# Designing a minibinder for a bacterial anti-sigma factor antagonist

Target, a bacterial anti-sigma factor antagonist: MEIKSNLENGVLHVSIIGAVDNEKAEELKALFQELLQKDFTEAVFDLTYVPFITSSGIGKFLIFYKNVMSKGKKMRVQGINSNLLELFKSIKLDQLFPIEP

Starting binder: MSAEEKAYVKEQLKLVNEVIALYDADKAAEAEEVEDKIFALADEMLEKTGNQKLVNQANRALLAIFFPELKEEAKEFAAEFGVPLNQ

Predicted structure:
Amino acid sequence: MEIKSNLENGVLHVSIIGAVDNEKAEELKALFQELLQKDFTEAVFDLTYVPFITSSGIGKFLIFYKNVMSKGKKMRVQGINSNLLELFKSIKLDQLFPIEP
Amino acid sequence: MSAEEKAYVKEQLKLVNEVIALYDADKAAEAEEVEDKIFALADEMLEKTGNQKLVNQANRALLAIFFPELKEEAKEFAAEFGVPLNQ
Repeated sequence: MEIKSNLENGVLHVSIIGAVDNEKAEELKALFQELLQKDFTEAVFDLTYVPFITSSGIGKFLIFYKNVMSKGKKMRVQGINSNLLELFKSIKLDQLFPIEP
Repeated sequence: MSAEEKAYVKEQLKLVNEVIALYDADKAAEAEEVEDKIFALADEMLEKTGNQKLVNQANRALLAIFFPELKEEAKEFAAEFGVPLNQ
């Protein structure tokens, strides 16, 4: 799993490349804590190259969302495949933040 | 349902009640640690059993804390296992 981030015009662009398995979810936790310290108004996650994600990985997105909202910021997800979209919808994350294929 | 699957659901519902209590006490950081445990146990159960449907149901019980529209489903699920959710 590789993660690239770029902060530009108040938008934090985060590209995740590779599967988010149980081990990688712990790497996400540390990275998301670091990202939350950055001075952005919106975070955009690009999951184009993420074939699957575990419940632990999804939980990190939920925690990130709650922290972003507590600071008056926004987040959204794009580039998600149909299997991941169905998984995010199955636990209602699509009702918290925009999720686009 | 296997004894292992039943034990998993009961433990997850107990942890969901713990999260509820921690948010009620304004202890969000501690609640998030228990949420991490809930998701780690969900992954462990999926790996052991392949029962994605059960794992999704258990995860939605946690999400019912944040989504009022899930509360009735979570209540019915919890009652099925004899571990009522504290609201």

All structures and binding effects here are computed predictions, not measurements.

## The interface around target I91 and K92, and its margins

Binder A42, on helix 2, grazes target S55, while binder R60, on helix 3, hydrogen-bonds to the backbone of target S90 and rests against I91. What does A42Y/R60Y do?

Prediction: The variant underperforms in silico, so the starting design remains the current lead. Y42 still only grazes target S55, and Y60 trades the arginine's contacts for one with target K92. The lost backbone bond may matter, but neither mutation is tested alone.

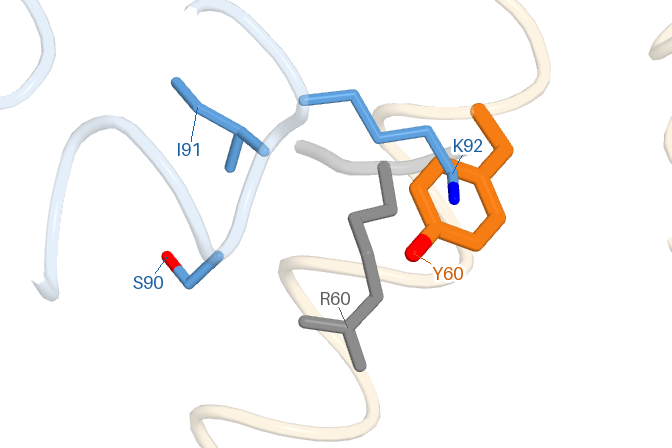
R60Y beside target S90, I91 and K92, with the old side chain gray, the new one orange and target residues blue. Throughout, dashed lines are the polar contacts of just the one model drawn; only those that persist from model to model count as bonds in the text.

Binder F67, in a loop, lies against target K92, Q95 and L96, and binder L70, on helix 4, also meets that lysine. How does F67Y/L70K fare?

Prediction: The modelled interface holds about level, and neither mutation is kept. Y67 hydrogen-bonds to the target backbone at I91 and K92, and K70 stays against target K92. Binder R60 loses its hold on target S90 and I91, which may cancel any benefit.

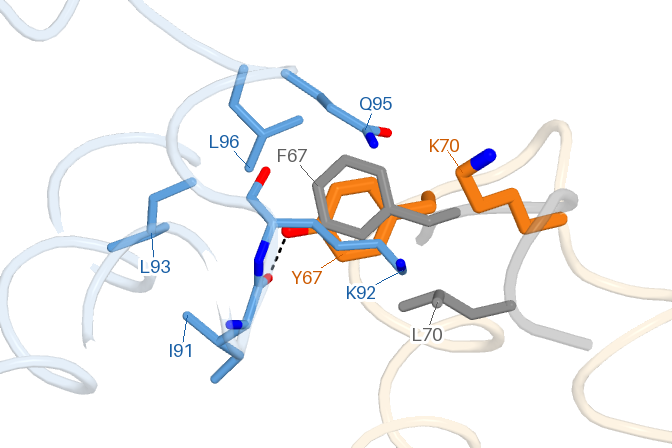
F67Y/L70K with target I91, K92, Q95 and L96.

Binder E47, on helix 2, has no lasting contact with the target. Does reversing its charge with E47R matter?

Prediction: Computed binding is essentially unchanged, and the current lead stays. R47 finds no steady partner either, which probably explains the indifference.

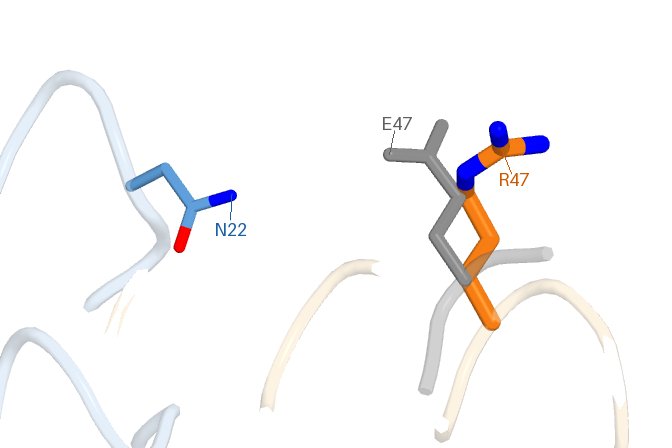
E47R shown with target N22.

Binder L63, on helix 3, leans on target L62. What follows from L63V?

Prediction: The modelled interface improves, making this the current lead. V63 lightly brushes target L62, I91, K92, L93 and L96. Elsewhere, binder E32 gains a hydrogen bond to target N67, while binder Y23 and E35 lose polar links to target K66. A shorter side chain may let the helices settle better against this largely hydrophobic patch, though the contacts offer no clear explanation.

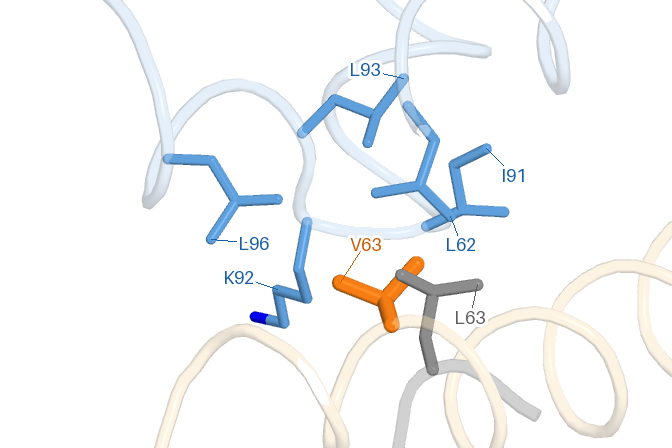
L63V among target L62, I91, K92, L93 and L96.

## The edge at target K66 and Q95

Binder E32, on helix 2, now touches target I63 and hydrogen-bonds to target N67, while binder F67 meets target Q95 and L96. What is the effect of E32D/F67N?

Prediction: The variant is predicted to bind more tightly, and both mutations carry forward. D32 retains the I63 contact and forms a salt bridge with target K66, to which binder Y23 and E35 regain their polar links. Binder N67 hydrogen-bonds to target Q95 while still touching L96. Both new side chains plausibly suit their polar neighbours, but their contributions cannot be separated.

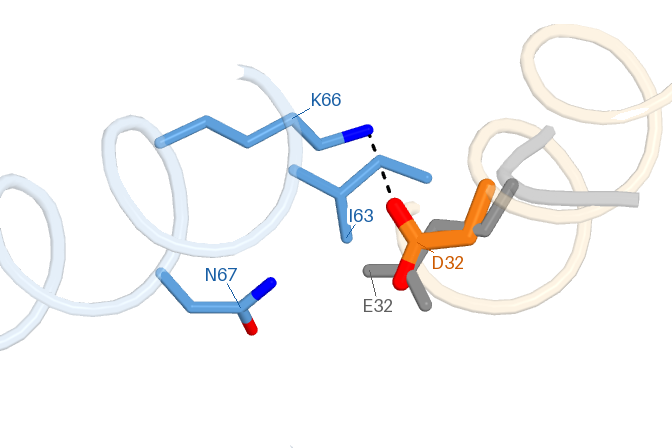
E32D with target I63, K66 and N67.

Binder A31, on helix 2, only skims target K66, and binder N67 engages target Q95 and L96. How does A31D/N67Q compare?

Prediction: It roughly ties in silico and is set aside. D31 makes a backbone hydrogen bond to target K66, and Q67 bonds to the backbone of target Q95. Position 67 leaves target L96, however, and binder Y23 loses its bond to target K66, suggesting an even trade.

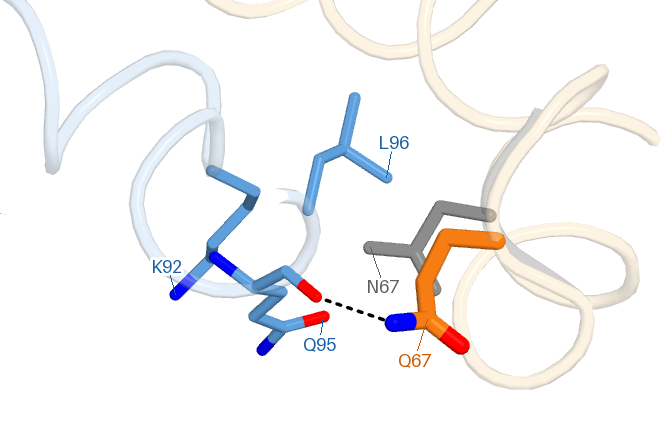
N67Q with target K92, Q95 and L96.

## The surface around target G59 and L62

Binder F39, on helix 2, covers target S55, G59 and L62. What happens with F39S?

Prediction: A predicted loss follows, and F39 stays. Serine makes only glancing contact with target S55 and S56. Target G59 has no side chain, so covering it probably takes more nonpolar bulk than serine supplies.

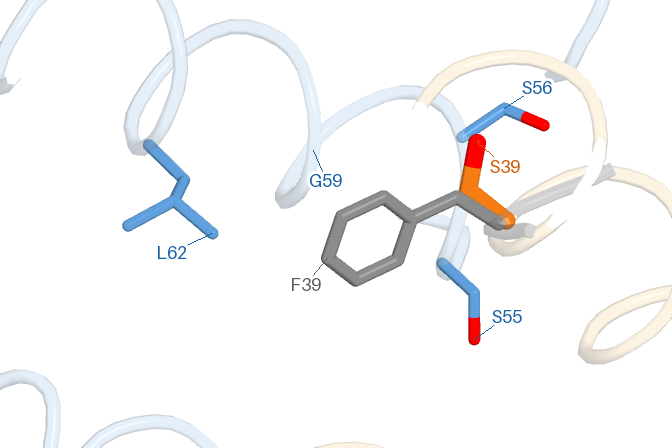
F39S opposite target S55, S56, G59 and L62.

In the current lead, binder V63 sits against target L93. What does V63W bring?

Prediction: The modelled interface deteriorates, so valine is retained. W63 reaches target I58, L62, I91, L93 and L96, but binder Y23, D32 and E35 lose packing around target I63 and K66. The large ring may prop the binder away from that edge, so broader local contact need not help the whole interface.

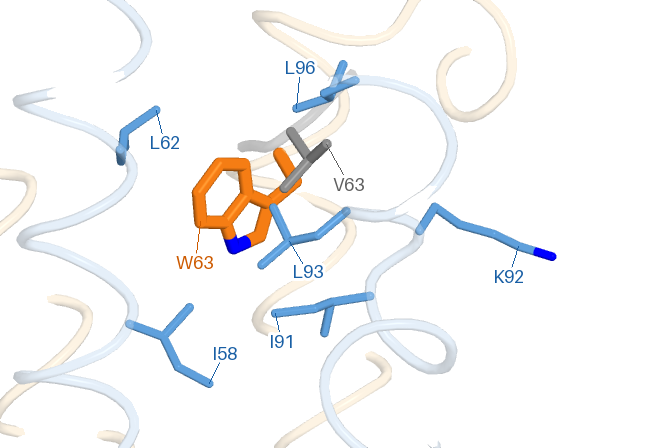
V63W among target I58, L62, I91, L93 and L96.

Binder A28, on helix 2, just reaches target K66, while binder F39 spans target S55, G59 and L62. Where does A28D/F39M leave the design?

Prediction: It outperforms the current lead in silico and replaces it. D28 forms a salt bridge with target K66, as binder Y23 and E35 give up their polar links there. M39 covers target S55 and G59, and binder N59 gains a hydrogen bond to target S55. Charge pairing and methionine's flexibility could both contribute.

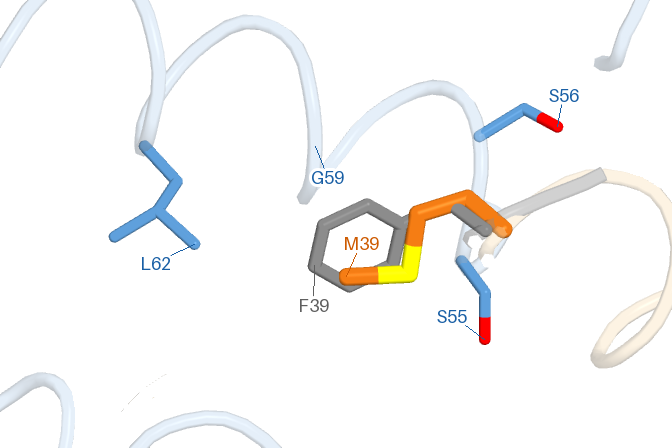
F39M opposite target S55, S56, G59 and L62.

Binder M39 lies over target S55 and G59, and binder N67 bonds to target Q95 and touches L96. What if M39F/N67F restores both phenylalanines?

Prediction: The variant is predicted to bind more weakly and is dropped. F39 adds contact with target L62, and F67 meets target Q95 and L96 without the hydrogen bond. Binder N59 also loses its bond to target S55. Either ring could be responsible.

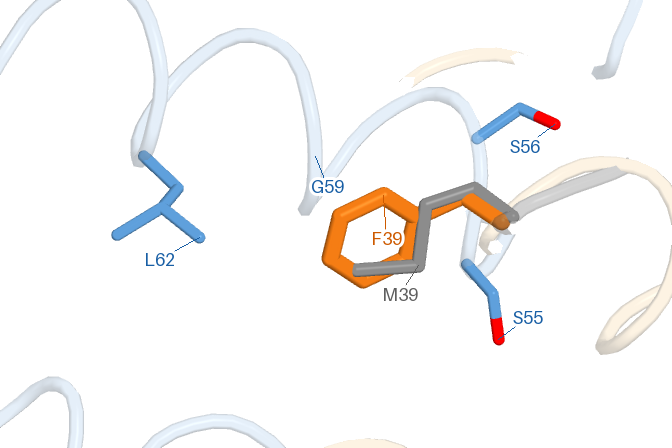
M39F with target S55, S56, G59 and L62.

Binder F66, on helix 3, contacts target L62, K66 and L96. With binder M39 again starting over target S55 and G59, how does M39F/F66L perform?

Prediction: This is a predicted loss, leaving the current lead in place. L66 keeps those partners and adds target Y65, while F39 reaches target L62. As in the previous variant, binder N59, E35 and V63 lose their respective links to target S55, I63 and L93. The repetition suggests that the rigid ring at 39 shifts the fit.

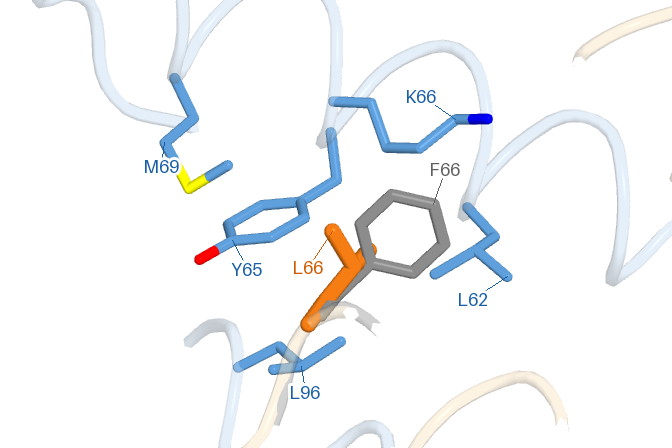
F66L beside target L62, Y65, K66, M69 and L96.

Binder M1, at the chain's start, has no stable target contact, whereas binder F66 meets target L62, K66 and L96. What comes of M1P/F66L?

Prediction: Modelled binding hardly moves, and the pair is not adopted. P1 has no steady contact either, and L66 rests against target Y65 and L96. Leucine thus appears tolerated at 66, pointing to M39F as the likely cause of the preceding loss.

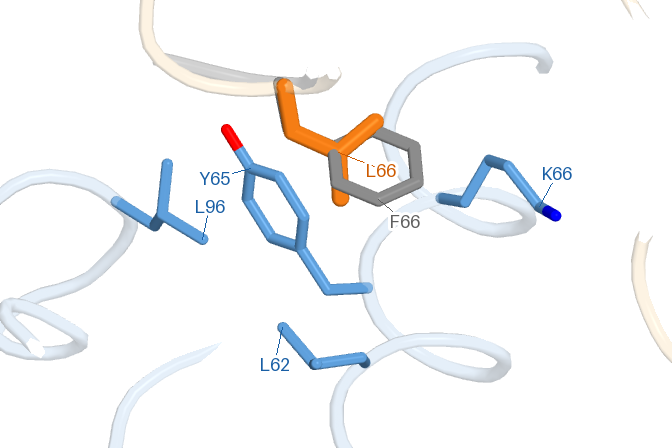
F66L with target L62, Y65, K66 and L96.

## Target S55, S56 and the helix beyond

Binder D32 touches target I63 and pairs with K66, while binder N59, on helix 3, hydrogen-bonds to target S55. What does D32V/N59Y change?

Prediction: The modelled interface deteriorates sharply, and the current lead stands. V32 keeps target I63 but cannot form a salt bridge. Y59 bonds to the target backbone at S55 and G59 and touches I91, while binder M39 loses contact with target S55. Lost charge, crowding by tyrosine or both may be to blame.

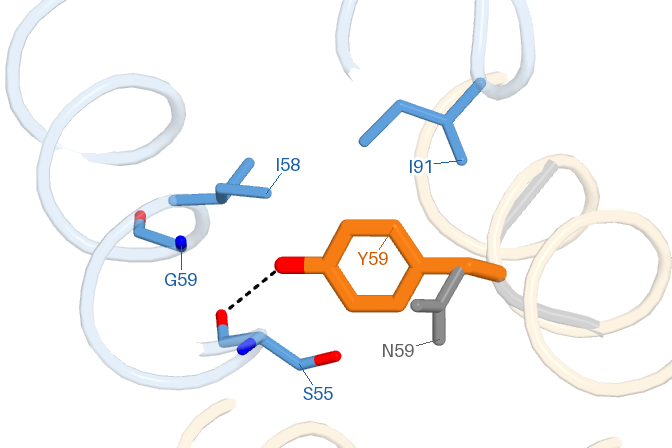
N59Y with target S55, I58, G59 and I91.

Binder D43, on helix 2, hydrogen-bonds to the backbone of target S55 and S56 and to the S56 side chain. Binder F66 adjoins target L62, K66 and L96. How does D43N/F66L fare?

Prediction: It is predicted to bind far more weakly and is discarded. N43 merely brushes target N22, T54 and S55, and L66 meets target L62, Y65 and K66. Since F66L appears tolerated alongside M1P, D43N is the probable cause. Backbone NH groups at the start of a helix favor a charged acceptor such as aspartate, a role that neutral asparagine may fill poorly despite its similar shape.

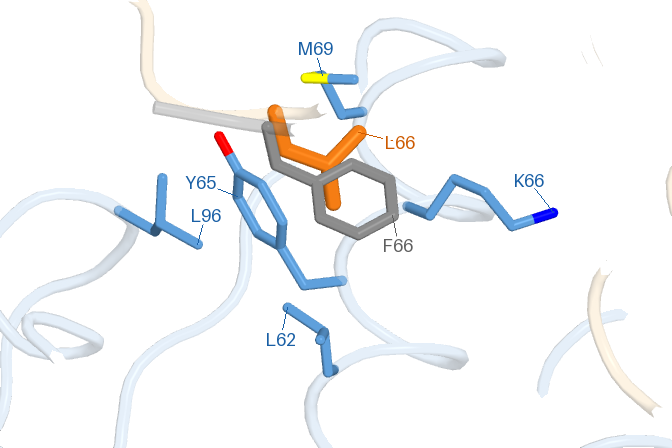
F66L shown with target L62, Y65, K66, M69 and L96.

Binder E35, on helix 2, lies along target L62 and I63. What does trimming it with E35A do?

Prediction: There is no appreciable predicted change, and E35 stays. A35 only skims target I63. The glutamate has no salt bridge to target K66 in the current lead, so it may have little to lose.

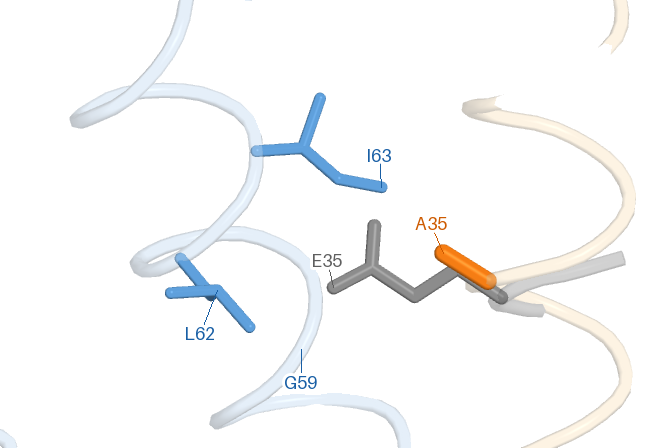
E35A near target G59, L62 and I63.

On helix 3, binder L62 touches the target's own L62, and binder V63 touches target L93. What results from L62P/V63R?

Prediction: The variant underperforms badly in silico and is not kept. P62 has no steady target contact, R63 lies against target L62, and binder M39 loses target G59. Proline may disrupt the helix, and arginine brings charge to a hydrophobic patch, but neither effect is isolated.

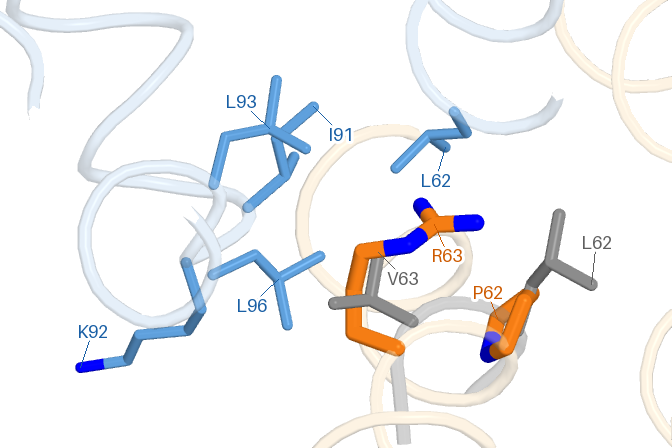
L62P/V63R with target L62, I91, K92, L93 and L96.

## The whole interface

The best design overall carries A28D/E32D/F39M/L63V/F67N. It is predicted to bind far more tightly than the starting binder, and its interface is modelled with confidence.

Final binder: MSAEEKAYVKEQLKLVNEVIALYDADKDAEADEVEDKIMALADEMLEKTGNQKLVNQANRALVAIFNPELKEEAKEFAAEFGVPLNQ

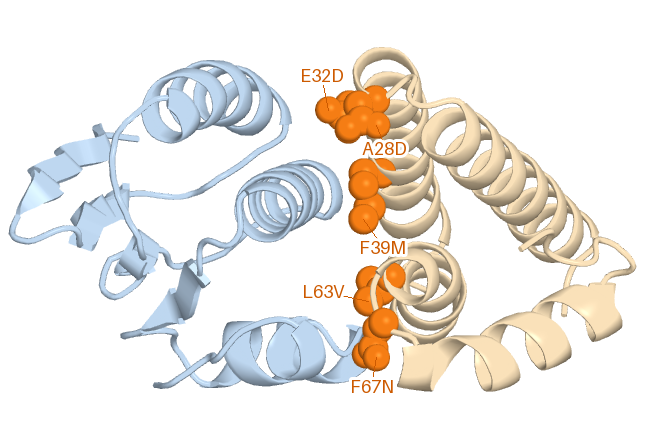
The final complex, with the target pale blue, the binder pale orange and side chains that differ from the start as orange spheres.

The predictions favor an acidic face on binder helix 2. D43 appears central, bonding to target S55 and S56, while binder D28 and D32 pair with target K66. Binder E33 and D36 pair with target K29, and D36 also with K60, though no variant tests them.

Against the hydrophobic surface, the predictions favor moderate bulk: methionine at binder position 39, valine at 63, and phenylalanine or leucine at 66. Binder N59, R60 and N67 add hydrogen bonds to target S55, S90 and Q95 respectively, although their value is inferred only from paired mutations. Binder positions 35 and 47 tolerate the changes tried.

Serine at binder position 39 and tryptophan at 63 are best avoided. Paired mutations also caution against neutralizing 43 or 32, restoring phenylalanine at 39, and placing tyrosine at 42, 59 or 60, proline at 62 or arginine at 63.